Researcher: How can a small binder cover both greasy side chains and an exposed strand edge, with charged groups close by? That is the problem at this site on a thioesterase superfamily protein from Phyllobacteriaceae.

Target: MIPDQAIRTEIVPRVSETDGAGHINNVTSAIWFEAGRREIFRAITPELSFDRWAVALISMEIRYKRQIYLASEVSVLTWIRAIGRTSFQVNEVIIQNGSVCSVGRCTYVHIDYAADKPAPIPQDVRYRLERLLADTPDFDGEFIR

Starting minibinder: SIESLMIRAARADPFADLDGGDWTATYKARFDDDGNVTIRVTYTDDDDPADTYRGRPRTFDLARQ

Predicted starting complex, target first:
Amino acid sequence: MIPDQAIRTEIVPRVSETDGAGHINNVTSAIWFEAGRREIFRAITPELSFDRWAVALISMEIRYKRQIYLASEVSVLTWIRAIGRTSFQVNEVIIQNGSVCSVGRCTYVHIDYAADKPAPIPQDVRYRLERLLADTPDFDGEFIR
Amino acid sequence: SIESLMIRAARADPFADLDGGDWTATYKARFDDDGNVTIRVTYTDDDDPADTYRGRPRTFDLARQ
């Protein structure tokens, strides 16, 4: 399900991320997934420059499978599932204590802001994204729709 | 950024933490001609997919973000 080229990001949960029941609130998974996309953002803009921030997140799906708890670190695993002409798809997983807790997928679209519309992914960006590309059809089954 | 708006929409929804089972939240952005983006969320219980809830859409003026 998780490819060898997946980006691994280690996160230490914080007390402010818990609810009154002692587990990490669900919205924190979305925040952690964003943290895990840092190297994808470098593929888009190598200096992480907002001057060149040319993509928009148009969809995000998060499946909550297990509770996440304060006492243990989490790993976020992130890779590119598919690269289209103007868009790319990201797959992502949160693991705690060897268990898959949350799974996600999202779609980014490359935007030509001068024309205010989607545009083909520049070839240099495409080459950098392709290093993170993995064919993971068993992961697709996490989202049956 | 649209990414920040997705997280803000998730935080504002009181049903983000549903009881029981395994469940999926789906967020989608739609842009209009007036410079707004509307984010819609749907929650599905993956153990009972007929149990689906639509959260309140959130609209943001991109010029003010």

Modeller: The binder lays a helix against the hydrophobic surface and pairs a strand with the target's edge. All structures and outcomes here are predictions, untested by experiment.

Researcher: Take D17E/D22S, both in a binder loop. D17 sits near the like-charged target D19, while D22 forms a salt bridge with target R63 and touches target K65.

Modeller: Predicted affinity is about unchanged, so the starting design stays. E17 only grazes the target, and S22 trades the salt bridge for a hydrogen bond to the target Y64 backbone. Gains and losses may cancel.

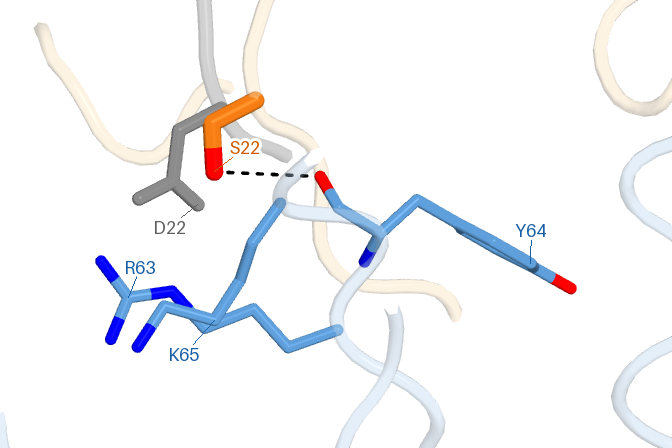
D22S is shown near target R63, Y64 and K65, with the old side chain gray, the new one orange and target residues blue. Dashes in these pictures mark polar contacts in a single prediction; the text goes by what most predictions agree on, which may be fewer bonds.

Researcher: What about A10F/A25I? The binder's helical A10 touches target V27, and its A25 pairs backbones with target I62.

Modeller: The calculation strongly disfavors this candidate and finds no reliable binding mode. Added bulk may crowd the interface, but either swap could be responsible.

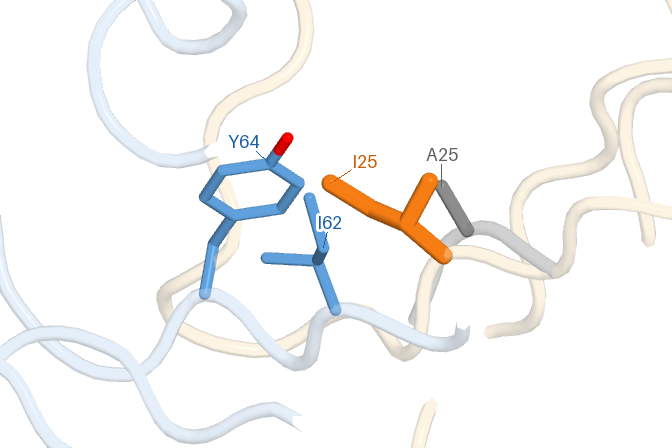
A25I is overlaid on the earlier pose near target I62 and Y64.

Researcher: And I7Q? I7, in the binder's helix, rests against target A30 and I31.

Modeller: Predicted affinity is lower. The binder sits differently, with Q7 against target V27. A polar amide probably suits that hydrophobic patch poorly.

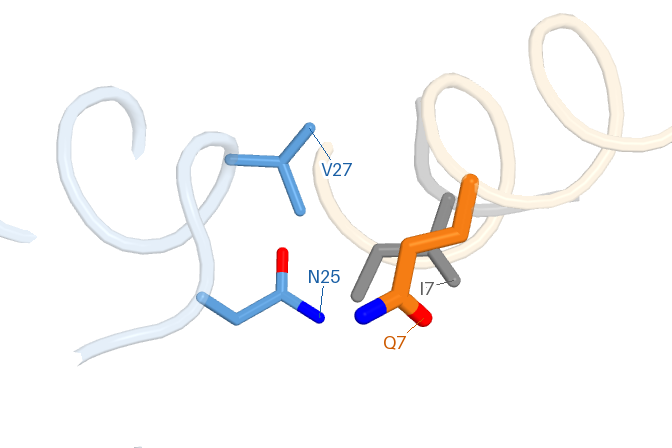
I7Q appears near target N25 and V27, with the old binder overlaid on the new pose.

Researcher: Consider E3Y/Y27A. The binder's helical E3 lies near the like-charged target E34, touches target L57 and hydrogen-bonds to target Y108. Its Y27 meets target M60 through backbone and side chain.

Modeller: This is heavily disfavored by the calculation, with no dependable placement. Removing the ring over target M60 could leave a gap, or the new tyrosine may not fit.

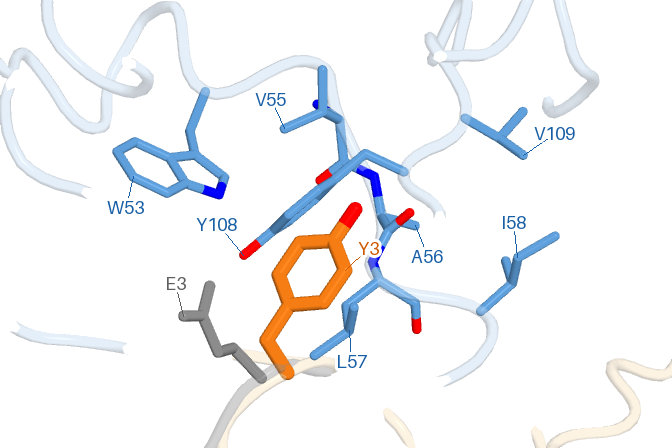
E3Y is overlaid on the earlier pose near target L57 and Y108.

Researcher: How does I7M/Y27K fare, replacing the binder's contacts with target A30, I31 and M60?

Modeller: Predicted affinity falls steeply, and the binding mode is uncertain. Burying lysine's charge beside target M60 could be costly, though the methionine swap may also contribute.

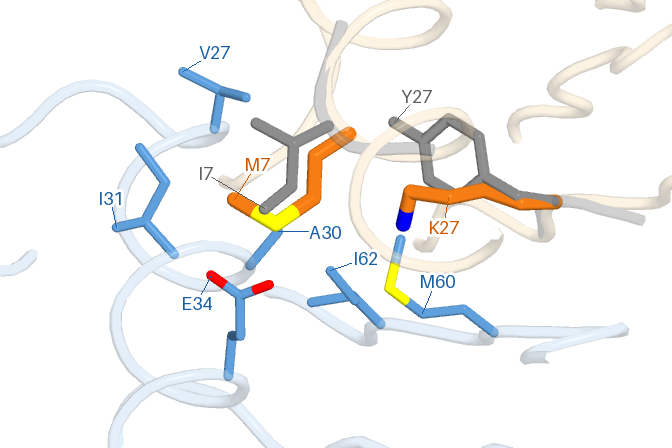
I7M/Y27K is overlaid on the earlier pose near target A30, I31 and M60.

Researcher: What of M6Q/I7Y? The binder's helical M6 spans target L57 through M60, while I7 covers target A30 and I31.

Modeller: The calculation strongly disfavors it, leaving the placement unresolved. Polarity at one position and bulk at the next may both disturb the helix's hydrophobic face.

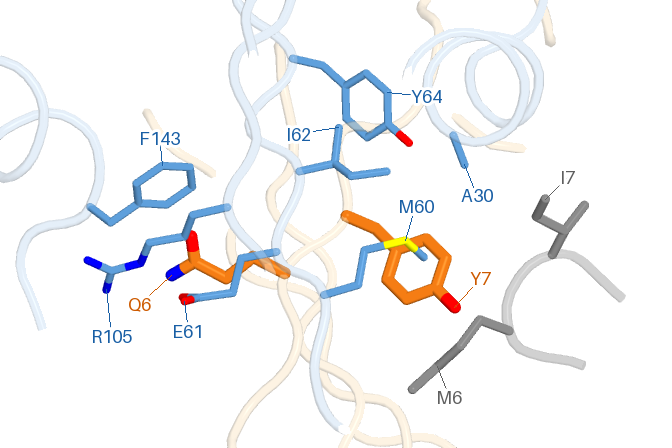
M6Q/I7Y is overlaid on the earlier pose near target A30, M60 and I62.

Researcher: And E3D/A10D, where binder E3 meets target E34, L57 and Y108, and binder A10 meets target V27?

Modeller: Predicted affinity is far lower, with no trustworthy arrangement. D3 keeps the negative charge, D10 would add one beside a hydrophobic residue, and aspartate tends to weaken helices. Any of these could matter.

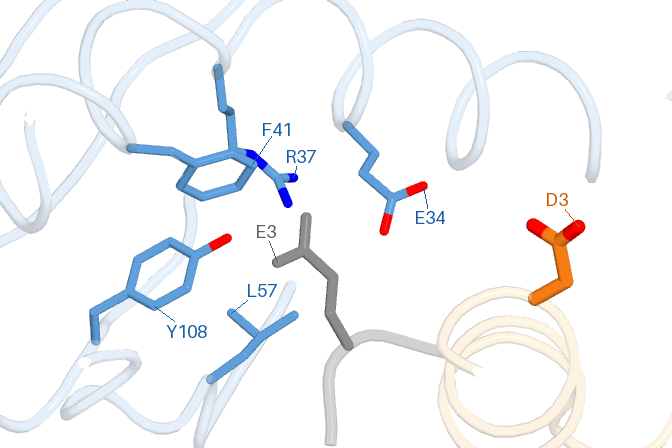
E3D is overlaid on the earlier pose near target E34, L57 and Y108.

Researcher: Take E3L alone, again replacing the glutamate beside target E34, L57 and Y108.

Modeller: It is favored by the calculation and becomes the current lead. L3 nestles against target A30, E34, L57 and M60. Relieving charge repulsion and burying hydrophobic surface probably outweigh the lost hydrogen bond and the contacts shed by binder M6 and I7.

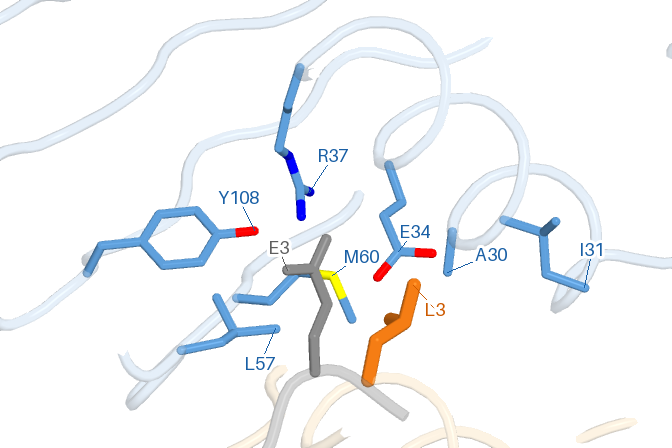
E3L is shown among target A30, E34, L57 and M60.

Researcher: What about A16S/Y27N? The binder's loop residue A16 just brushes target N26, and Y27 lies on target M60.

Modeller: Against the current lead, predicted affinity drops sharply, and no convincing complex emerges. Every candidate replacing Y27 so far fares badly, suggesting its ring matters, but each carries a second swap.

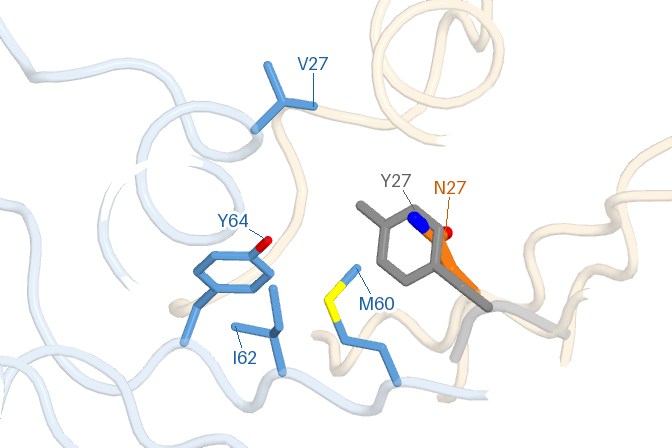
Y27N is overlaid on the earlier pose near target M60 and I62.

Researcher: Consider D19N/P49A, in the binder's loops. Its D19 skims target Q67, and P49 has no consistent target contact.

Modeller: The calculation disfavors this by a wide margin and gives no reliable placement. Such sparse contacts don't explain the result.

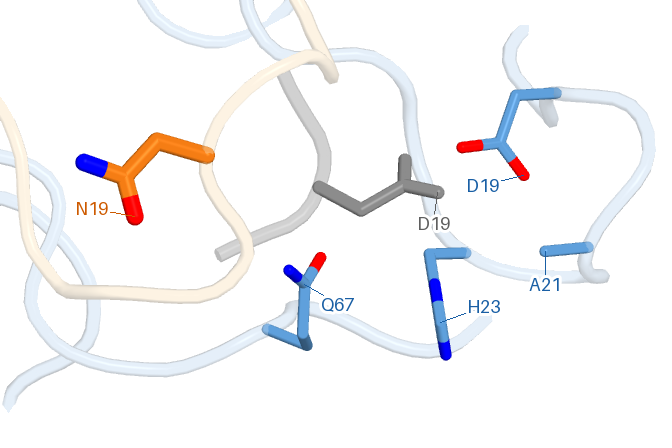
D19N is overlaid on the earlier pose near target D19, H23 and Q67.

Researcher: How about A25I alone, where the binder's strand pairs with target I62?

Modeller: Predicted affinity is essentially level, so the swap isn't kept. I25 preserves the pairing and reaches target Y64. That tolerance casts suspicion on A10F in the earlier pair, although the background differs.

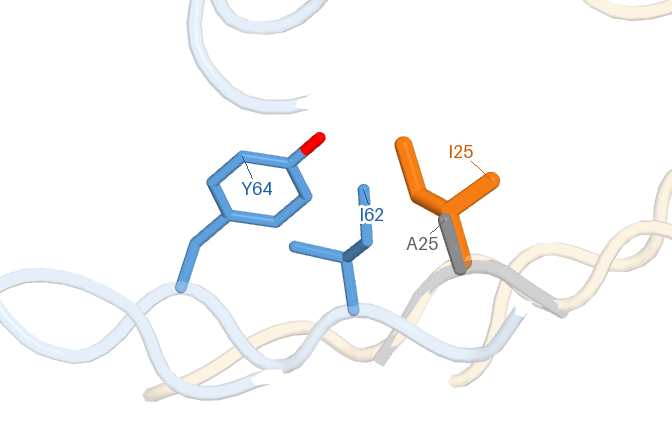
A25I is shown beside target I62 and Y64.

Researcher: And I7L? In the current lead, binder I7 touches target I31.

Modeller: Predicted affinity goes down. L7 reaches target V27, A30 and I31, while binder R11 loses target V27. Leucine's different branching may shift the helix, so broader contact need not mean a better fit.

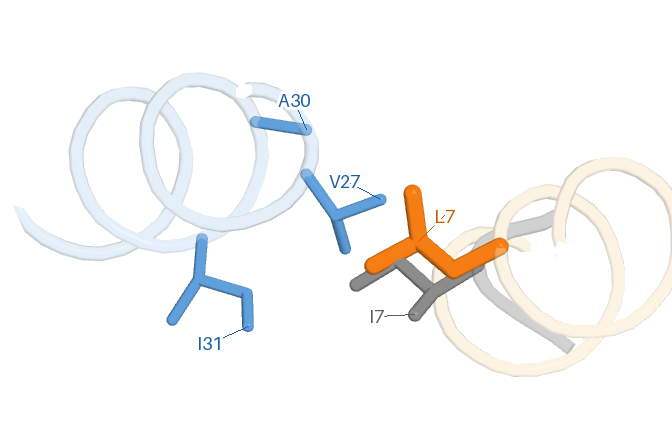
I7L is shown against target V27, A30 and I31.

Researcher: What of I2E/A29S? The binder's helical I2 touches target L57, and its A29 both pairs with and rests against target I58.

Modeller: It is strongly disfavored by the calculation, and the binding mode is in doubt. Both swaps bring polar groups to hydrophobic partners, a plausible cost that can't be divided between them.

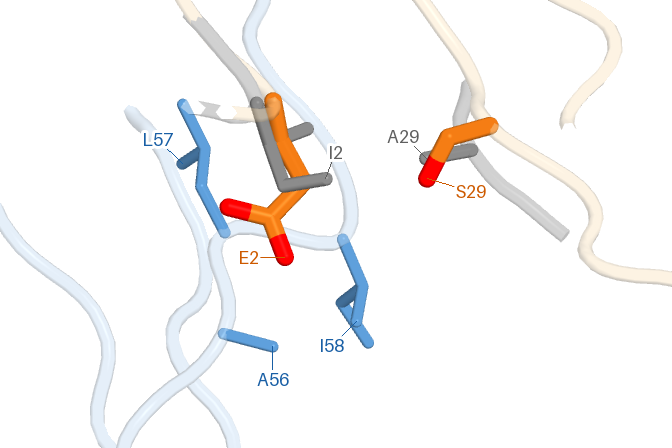
I2E/A29S is shown near target A56, L57 and I58.

Researcher: Take A25I/D46N. Binder A25 pairs with target I62, and the loop residue D46 forms a salt bridge with target R63.

Modeller: Predicted affinity is higher, making this the current lead. I25 again reaches target Y64, while N46 gives up the salt bridge and touches target I144. Since A25I alone is neutral, D46N appears to help, at least alongside it. An uncharged amide may sit more easily beside that isoleucine.

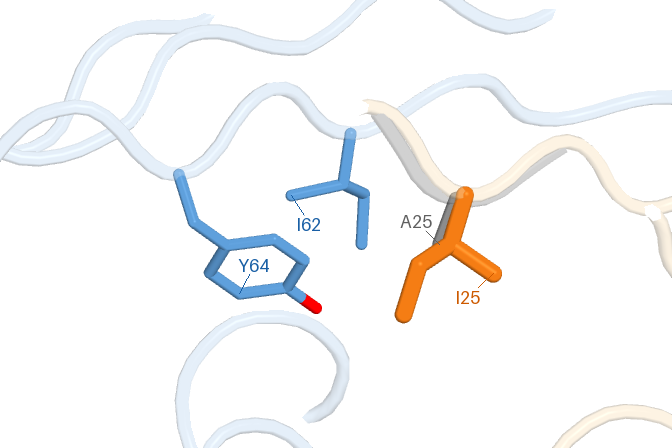
A25I is shown next to target I62 and Y64.

Researcher: And I7L/W23F? Binder I7 now touches target V27 and I31, and W23, in the binder's strand, pairs backbones with target Y64.

Modeller: The calculation favors this candidate, and both swaps enter the current lead. L7 adds target A30, while F23 keeps the pairing and fits against target N26 and Y64. The smaller ring may make room for leucine, which was disfavored alone in an earlier background, but W23F is never isolated.

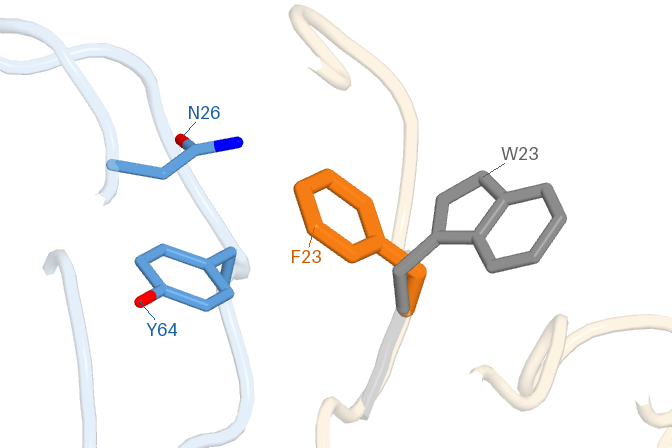
W23F is shown beside target N26 and Y64.

Researcher: What about A29L, where the binder's strand pairs with and touches target I58?

Modeller: Predicted affinity is lower, so the current lead stands. L29 keeps both interactions, but binder L3 slides from target L57 and M60 toward A30 and I31. The extra bulk probably displaces the helix.

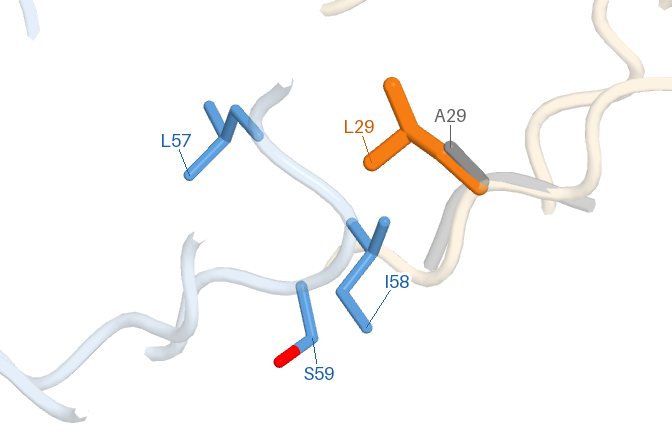
A29L is shown near target L57, I58 and S59.

Researcher: Which design comes out best overall?

Modeller: The one carrying E3L/I7L/W23F/A25I/D46N, with a confidently modelled interface and far higher predicted affinity than the start.

Its sequence: SILSLMLRAARADPFADLDGGDFTITYKARFDDDGNVTIRVTYTDNDDPADTYRGRPRTFDLARQ

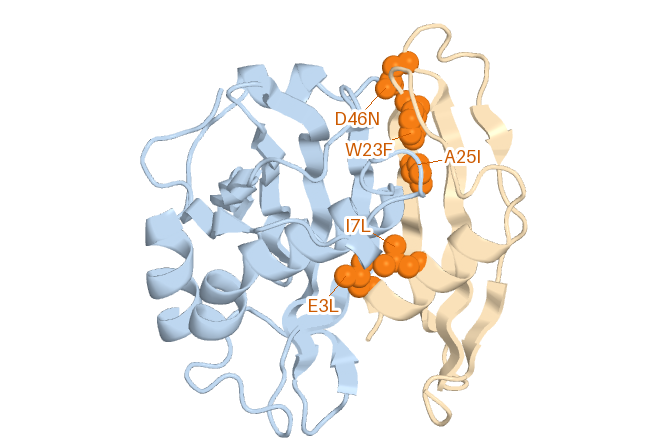
The final complex shows the target in pale blue, the binder in pale orange and the changed side chains as orange spheres.

Researcher: So what does this target want from a binder?

Modeller: The predictions favor a hydrophobic helix face, with binder I2, L3, M6 and L7 covering target V27, A30, I31, L57 and M60. Position 3 does better with leucine than with an acid beside target E34, and the choice between isoleucine and leucine at 7 depends on its neighbors.

They also favor a binder strand whose positions 23, 25, 27 and 29 pair with target Y64, I62, M60 and I58. The best design has aromatic rings at 23 and 27, isoleucine at 25 and a small alanine at 29. At the rim, binder D22 keeps its salt bridge to target R63, while position 46 can do without one.

Avoid glutamine at 7 and leucine at 29. More tentatively, since the evidence comes from paired swaps, avoid polar groups at 2 and 6, bulk or charge at 10, and loss of the ring at 27.